# Antibody variants against a bacterial FtsJ domain-containing protein

A tryptophan set in a β-strand is the largest residue at this site, which spans strands, helices and loops. The target is a bacterial ribosomal RNA methyltransferase FtsJ domain-containing protein, and the binder is an antibody Fv. All structures and binding outcomes here are computed, and none has been measured.

Target: MGNSGLFVQLPQAMDIDRHFVSRAGYKLQHALDTFGIGVTGKICADLGSSTGGFTDCLLQNGAARIYSIDTAYGQLDWHLRNDPRVVILERTNALHAVLPEKVSFVSCDVGWTTQRLILPAALSLLSVPGDVVSLLKPHYEIKKSPVSVVFAHTVLDQVIKQLADKGIRVKQAIPSPLAGQKGGNPEFLLWIPKS

Starting antibody: VH: QVQLKESGPGLVAPSQSLSITCTVSGFSFTSYRLNWVRQPPEKGLEWLGMITSLGYTSYNSALKSRLSITKDNSKSQVFLKMNSLQTDDTARYYCAMFVPDIRTEYWGQGTLVTVSA VL: NIMMTQSPSSLAVSAGEKVTMSCKSSQSLRYSGVESNYLAWYQQKPGQSPKLLIYWTSDRASGVPDRFTGSGSGTDFTLTINSVQTEDLAVYYCHQFLTSQTFGGGTKLEIK

A model of the two together, with the target as the first chain:
Amino acid sequence: MGNSGLFVQLPQAMDIDRHFVSRAGYKLQHALDTFGIGVTGKICADLGSSTGGFTDCLLQNGAARIYSIDTAYGQLDWHLRNDPRVVILERTNALHAVLPEKVSFVSCDVGWTTQRLILPAALSLLSVPGDVVSLLKPHYEIKKSPVSVVFAHTVLDQVIKQLADKGIRVKQAIPSPLAGQKGGNPEFLLWIPKS
Amino acid sequence: QVQLKESGPGLVAPSQSLSITCTVSGFSFTSYRLNWVRQPPEKGLEWLGMITSLGYTSYNSALKSRLSITKDNSKSQVFLKMNSLQTDDTARYYCAMFVPDIRTEYWGQGTLVTVSA
Amino acid sequence: NIMMTQSPSSLAVSAGEKVTMSCKSSQSLRYSGVESNYLAWYQQKPGQSPKLLIYWTSDRASGVPDRFTGSGSGTDFTLTINSVQTEDLAVYYCHQFLTSQTFGGGTKLEIK
Repeated sequence: MGNSGLFVQLPQAMDIDRHFVSRAGYKLQHALDTFGIGVTGKICADLGSSTGGFTDCLLQNGAARIYSIDTAYGQLDWHLRNDPRVVILERTNALHAVLPEKVSFVSCDVGWTTQRLILPAALSLLSVPGDVVSLLKPHYEIKKSPVSVVFAHTVLDQVIKQLADKGIRVKQAIPSPLAGQKGGNPEFLLWIPKS
Repeated sequence: QVQLKESGPGLVAPSQSLSITCTVSGFSFTSYRLNWVRQPPEKGLEWLGMITSLGYTSYNSALKSRLSITKDNSKSQVFLKMNSLQTDDTARYYCAMFVPDIRTEYWGQGTLVTVSA
Repeated sequence: NIMMTQSPSSLAVSAGEKVTMSCKSSQSLRYSGVESNYLAWYQQKPGQSPKLLIYWTSDRASGVPDRFTGSGSGTDFTLTINSVQTEDLAVYYCHQFLTSQTFGGGTKLEIK
């Protein structure tokens, strides 16, 4: 499985197989593949959608509806904005978002927000069974950049322990195939099922 | 229904190359990873490598220099190439694909490749 | 590569008996501080292709009967069949998928 490569090659070498509106799409696709999570026909939420890389990834994997949530306005790519499967919730704080229905999958990439804050909110949106995939950025957890690969793993371990102390069980974690934009910081993808 | 079928040469001479095609039918495979596994006669399983939905490959480290996995999404086909065959490469070669949506892994029936002078 | 050692190499039991088989890895299959491990179990009946039974240590694939359970952590893993049925005659392989995937040597189960 792709897990044997904890740090995979950057996606520039794969430009013909699948394209997303942003680099974030490749991060989520890697997690879906590696964790073995399917979203076909599911109602999903994308917390911190920005340009819509995660939303686009969910659409291309067959999601039936996606609540695309961001505090900003106008960031979502034009094609996603016009897709009838996408429900746009701009100027909305992901920590306090209220949806008209429970979802069965949540993706998280919320700026300057720790996992300890975003995961309880994401789990509250989920039906049972459901899954959260969350992008952990070590530099958000410690508010310091840049972060070395070794120290990033130290931060990851600390966050997993903190979440466990709060009853939030991380089933698996993997390194992101891409580092953070321009800062080069290592990132991780977390899988939190709700059963 | 979803089916995977391997097709290959059957008999290959030592030092030659092997090419095997896995054809996926009854399902769109573009969103899933595909693995190659072989089994020598009366022996256990050996993973050869895989290709992800995004086209990344990973190989068995002992065999990496001899292996190449590619795919053609438009034909629903994945290709295994192995160079410099020896008699101990005689095995049944399988392709397998995990479909997370239904929590099922599909396997082909495998194709026997015999390496003999 | 991570070596996977299975024991016993073979066993024979009567239908209805409980069986337990062991799989040991040469290094931990646990990534960082997470609880789940990169371990799967496969069943191969005579003349058939392998079949995925369990992945992520304990998650049953679709259609796998409840009598099959997986457990363990770190380097020690177990497949248990609570009440063996005649159709369970097979070789069982453990499989690590943390890095450069490897299979164990197999445990052959026979029904008396």

Numbering is sequential along each chain. Antibody residues are marked heavy-chain or light-chain, and all others are the target's. Each variant is made from, and compared with, the best design so far, called the reference.

## 1. Heavy-chain Y56F, light-chain D59G

True or false: these changes strengthen binding.

Result: False; predicted binding is far weaker. In the reference, heavy-chain Y56 (CDR-H2) rests against Q9 and P11, and light-chain D59 (CDR-L2) forms a salt bridge with K171. The variant has no reliable pose. Losing the charge pair is a plausible cause, but the missing tyrosine hydroxyl could also matter.

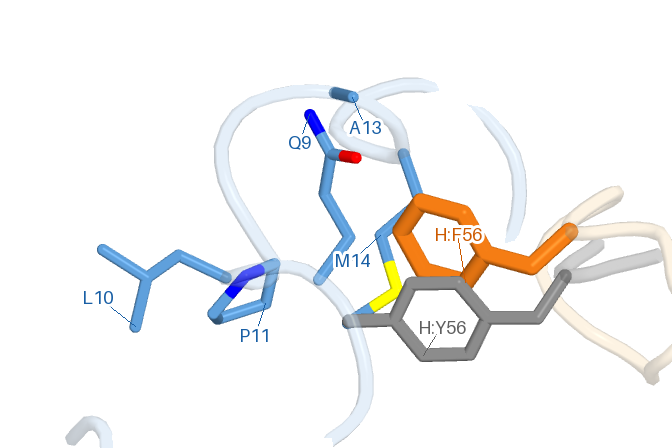
Heavy-chain Y56F laid onto the reference pose near Q9, P11 and M14, with the old side chain gray, the new one orange and target residues blue. In every panel, a dashed line is a polar contact in that particular model; the text counts only contacts that most of the models share.

## 2. Heavy-chain D101Q

Does this variant hold onto the target as well as before?

Result: No, it is predicted to hold far less well. The CDR-H3 aspartate touches G38 and hydrogen-bonds to T40 and the V39 and T40 backbone. With the longer, neutral glutamine, no dependable pose emerges, suggesting that this reference relies on those bonds.

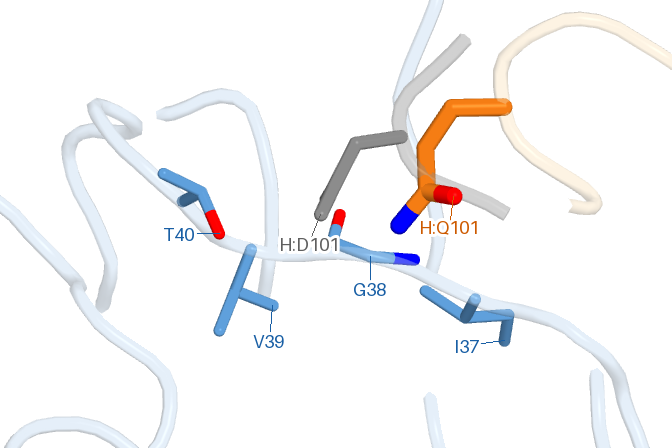
Heavy-chain D101Q beside G38, V39 and T40.

## 3. Heavy-chain L54R, light-chain V34L

Do these changes make the antibody a weaker binder?

Result: Yes, much weaker in the prediction. Heavy-chain L54 (CDR-H2) nestles among M14, R18, Y26 and Q29, while light-chain V34 (CDR-L1) lies along V170 to A173. Both replacements are larger, and one brings positive charge near R18. Either could explain why the variant's placement is uncertain.

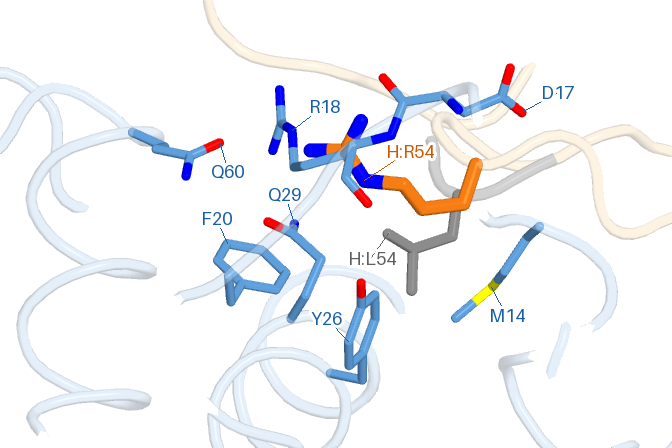
Heavy-chain L54R laid onto the reference pose near R18, Y26 and Q29.

## 4. Light-chain E35V and Y38F

What's the likely effect of these two CDR-L1 changes?

Result: Likely a gain in binding, and the variant becomes the reference. The glutamate only grazed the target, whereas light-chain V35 packs against R169 and bonds backbone to backbone with V170. Light-chain F38 gives up the tyrosine's hydrogen bond to Q172 but still touches it and adds L6. Valine's liking for extended backbones may help, though neither change is tested alone.

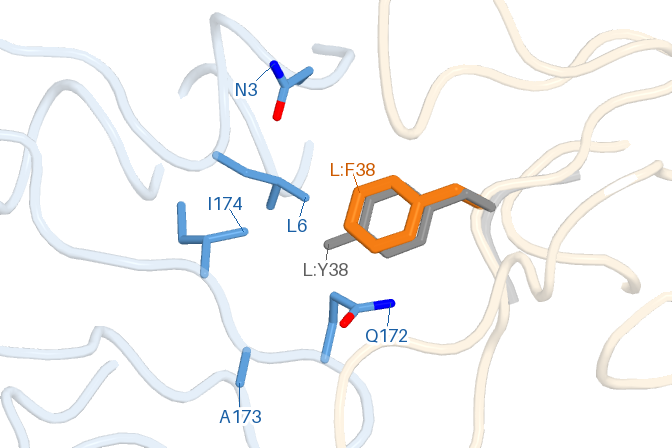
Light-chain Y38F near L6 and Q172.

## 5. Light-chain T99Y

True or false: this change strengthens binding.

Result: False; computed binding drops sharply. The CDR-L3 threonine touches N3 and hydrogen-bonds to its backbone, and tyrosine keeps only the touch. Light-chain V34 also loses V170 and K171, so the ring may shift the fit in this setting.

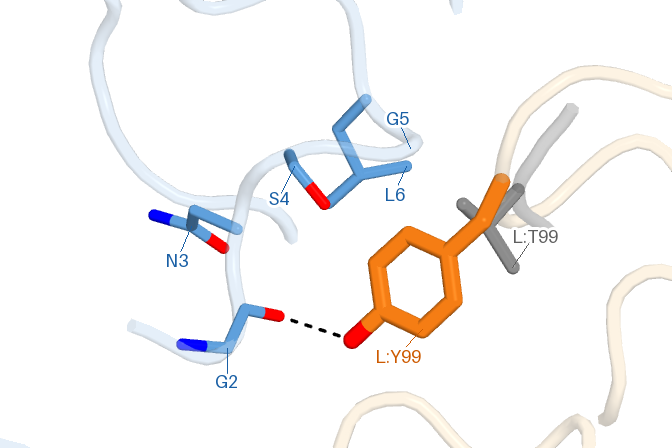
Light-chain T99Y beside N3, S4 and G5.

## 6. Heavy-chain M50V

Does this variant grip the target as well as the reference?

Result: No, its predicted grip is weaker. Neither side chain at this CDR-H2 position contacts the target steadily. However, hydrogen bonds from heavy-chain S31 to R18 and heavy-chain N73 to D17 disappear, hinting that methionine supports the loops indirectly.

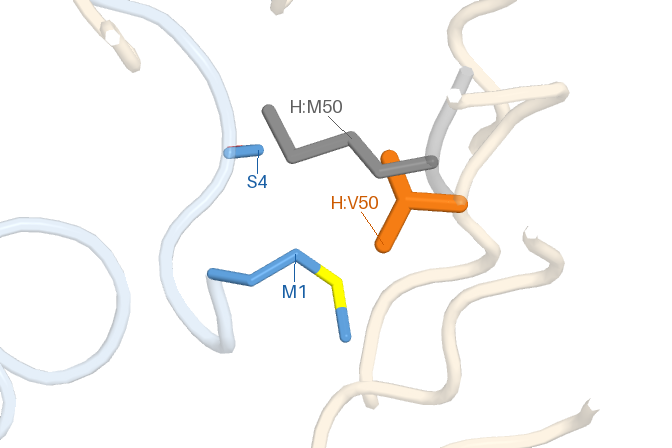
Heavy-chain M50V with target M1 and S4.

## 7. Heavy-chain R33G and G55I

Does this pair weaken binding?

Result: Yes, greatly, by the prediction. Heavy-chain R33 (CDR-H1) hydrogen-bonds to the backbone of target D33, and heavy-chain G55 (CDR-H2) brushes D15 and D17. No convincing pose remains. Removing the arginine may cost an anchor, or isoleucine may strain a turn suited to glycine.

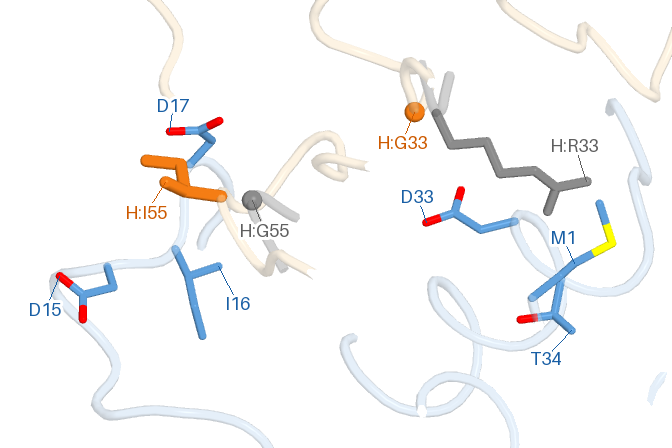
Heavy-chain R33G and G55I laid onto the reference pose near D15, D17 and D33.

## 8. Light-chain F97Y and T99Y

What's the likely effect of two new CDR-L3 tyrosines?

Result: Likely no real change in binding, so the reference stays. Light-chain Y99 trades the threonine's N3 contacts for packing against S4 and G5. Light-chain position 97 makes no lasting target contact with either ring, yet comparison with variant 5 suggests that F97Y offsets the cost of T99Y, perhaps by repositioning the loop.

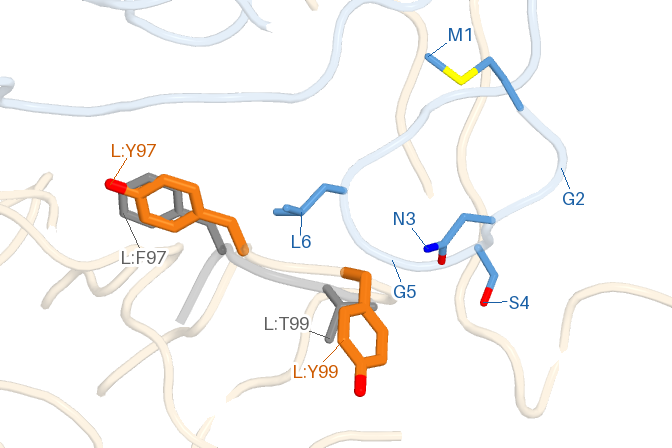
Light-chain F97Y and T99Y near N3, S4 and G5.

## 9. Heavy-chain T52V, light-chain S36E and T99A

True or false: this trio strengthens binding.

Result: False; predicted binding falls steeply, with no trustworthy pose. Light-chain S36 (CDR-L1) makes several hydrogen bonds with K171 and Q172, a close fit that glutamate may be too long for. The other changes remove hydroxyls near D33 and N3, so the cause stays open.

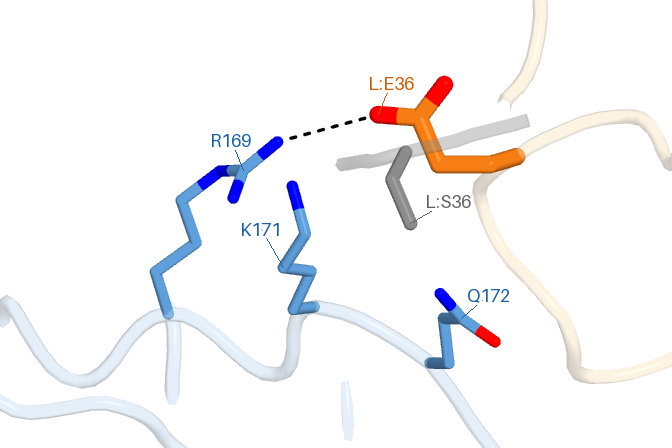
Light-chain S36E beside R169, K171 and Q172.

## 10. Heavy-chain L54E, light-chain S36P

Does this variant hold on as well as before?

Result: No, far less well in the model, which finds no settled pose. Glutamate puts a charge where heavy-chain L54 packs against R18, Y26 and Q29. Proline lacks both the hydroxyl and the backbone NH that light-chain S36 offers the K171–Q172 strand. Either could be responsible.

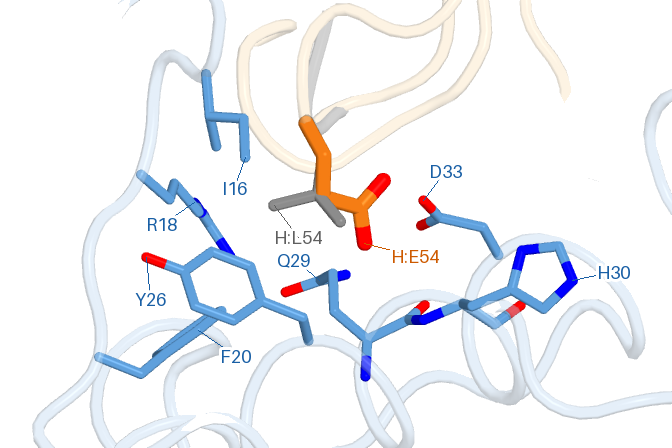
Heavy-chain L54E laid onto the reference pose near R18, Y26 and Q29.

## 11. Light-chain V34A

Does this change make the antibody a weaker binder?

Result: No, it is predicted to be stronger, and becomes the reference. Valine touched V170 through A173, and alanine touches only Q172. However, neighboring light-chain V35 gains a backbone-to-backbone bond with K171. The smaller side chain probably lets the loop settle against the strand.

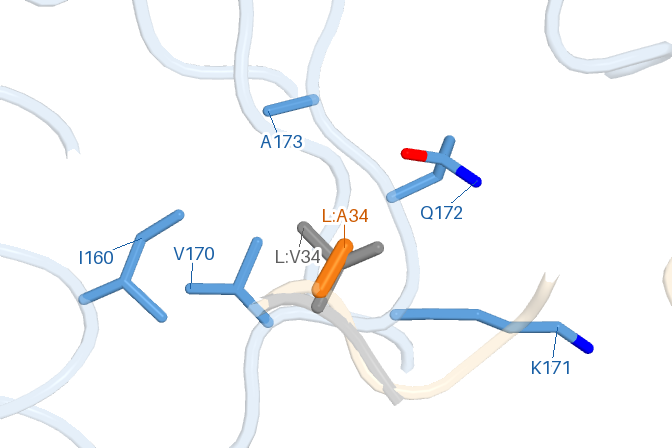
Light-chain V34A beside V170, K171, Q172 and A173.

## 12. Heavy-chain R33Q and D101T, light-chain Y31N

What's the likely effect of these three changes?

Result: Likely a large loss in binding. Light-chain Y31 (CDR-L1) hydrogen-bonds to H153 and packs against L156 and A173 to P175, whereas asparagine manages only a bond to the A173 backbone. Heavy-chain Q33 and T101 still touch D33 and G38 respectively but lose their predecessors' hydrogen bonds. All three losses may contribute.

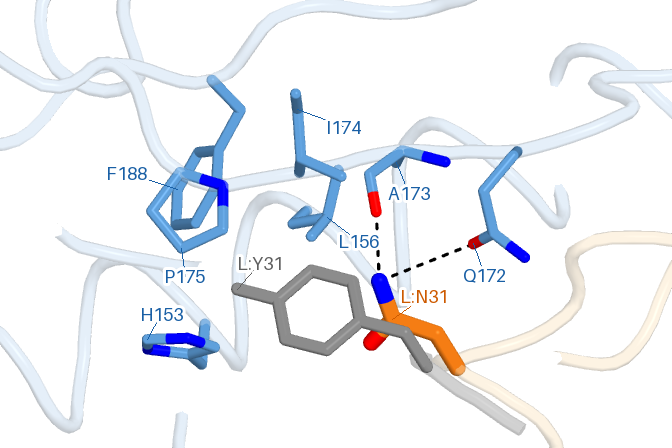
Light-chain Y31N among H153, L156, A173 and P175.

## 13. Light-chain F38I

True or false: this change strengthens binding.

Result: False; binding is predicted to weaken. Isoleucine touches L6 and Q172 just as phenylalanine does, and the heavy chain even gains polar bonds, so the contacts do not explain the loss. A flat ring may simply fit better than a branched side chain.

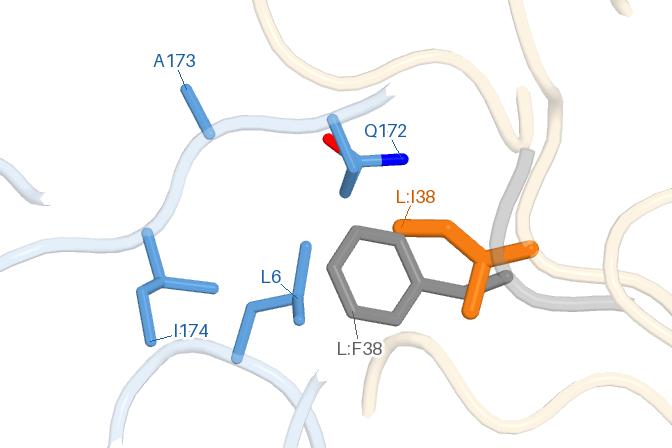
Light-chain F38I beside L6 and Q172.

## 14. Light-chain Y31L

Does this variant keep its hold on the target?

Result: No, its computed hold is far weaker. Leucine touches only F7, giving up the H153 hydrogen bond and the packing between L156 and P175. Hydrophobicity alone seems insufficient where tyrosine's long, hydroxyl-tipped ring links helix and strand.

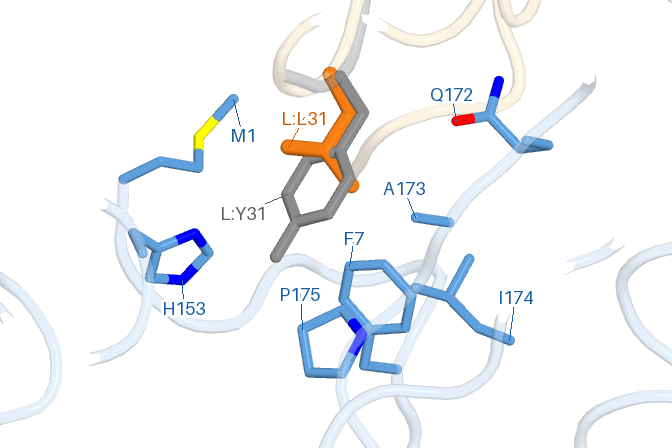
Light-chain Y31L with F7, H153, A173 and P175.

## 15. Heavy-chain T57R and D101Q, light-chain G33S

Do these changes make the antibody a weaker binder?

Result: No, a stronger one in the prediction, and all three carry forward. Heavy-chain position 57 (CDR-H2) goes from skimming V8 and Q9 to a salt bridge with D15. Light-chain S33 (CDR-L1) hydrogen-bonds to D157 and packs against I160 and K161, on a helix the glycine hardly reached. Heavy-chain Q101 loses the aspartate's bonds and makes little contact. Since D101Q alone was costly in variant 2, the new contacts may compensate, though the reference has also changed since then.

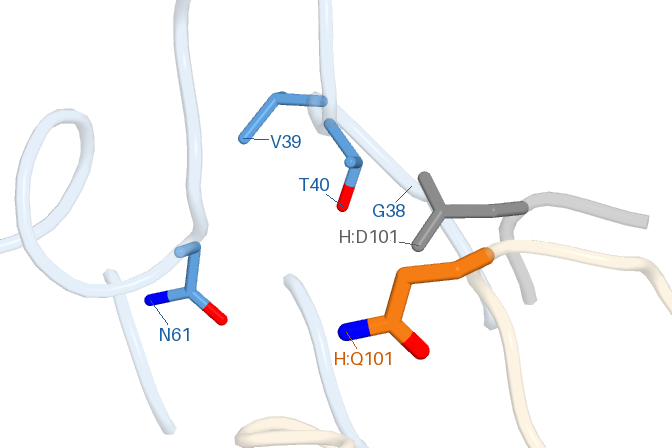
Heavy-chain D101Q near G38, T40 and N61.

## 16. Light-chain Y31H and L98I

What's the likely effect of this pair?

Result: Likely a large loss in binding, with no reliable pose. Light-chain L98 (CDR-L3) only grazes S4 and L6, while light-chain Y31 contacts L6, H153, L156, A173 and P175. Histidine's shorter, more polar ring is the likelier cause, though it is not tested alone.

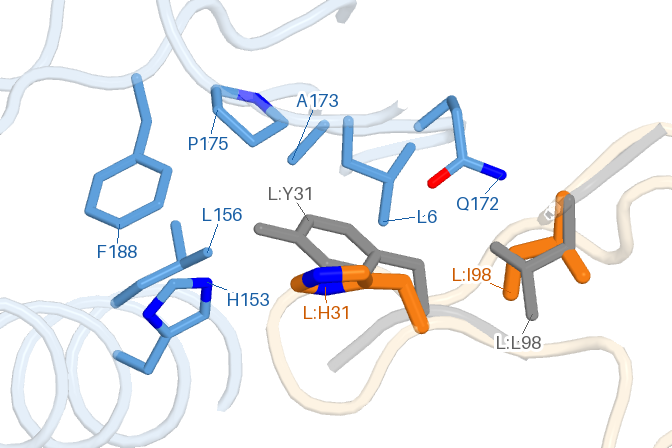
Light-chain Y31H and L98I laid onto the reference pose near L6, H153 and P175.

## What the target wants

Variant 15 is the best overall, with a confidently modelled interface and far better predicted binding than the start. It carries heavy-chain T57R and D101Q and light-chain G33S, V34A, E35V and Y38F.

Final antibody: VH: QVQLKESGPGLVAPSQSLSITCTVSGFSFTSYRLNWVRQPPEKGLEWLGMITSLGYRSYNSALKSRLSITKDNSKSQVFLKMNSLQTDDTARYYCAMFVPQIRTEYWGQGTLVTVSA VL: NIMMTQSPSSLAVSAGEKVTMSCKSSQSLRYSSAVSNFLAWYQQKPGQSPKLLIYWTSDRASGVPDRFTGSGSGTDFTLTINSVQTEDLAVYYCHQFLTSQTFGGGTKLEIK

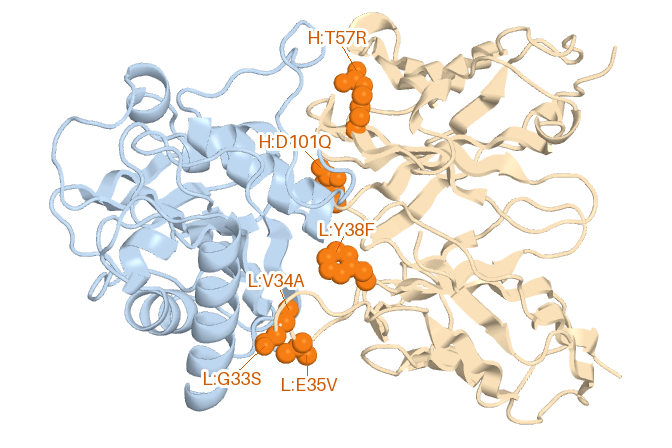
The final complex, with the target pale blue, the antibody pale orange and side chains that differ from the start as orange spheres.

The predictions favor a CDR-L1 that pairs with the backbone at V170 to Q172 while reaching the H153 to K161 helix. In the light chain, that means tyrosine at 31, small residues at 34 and 36, and an aromatic ring at 38. Serine at 33 and valine at 35 fit too, though each arrives with other changes. Light-chain W56 against W191 and light-chain D59 opposite K171 persist from start to finish.

In the heavy chain, the favored design keeps leucine at 54 against Y26 and Q29, hydrogen-bonding groups around target D33, and an arginine opposite D15.

The predictions argue against replacing light-chain Y31, swapping light-chain F38 for isoleucine or shortening heavy-chain M50. Charge at heavy-chain 54 and glutamate or proline at light-chain 36 also look unfavorable, though only as parts of combinations. Heavy-chain D101Q and light-chain T99Y are costly alone and appear tolerable only alongside other changes.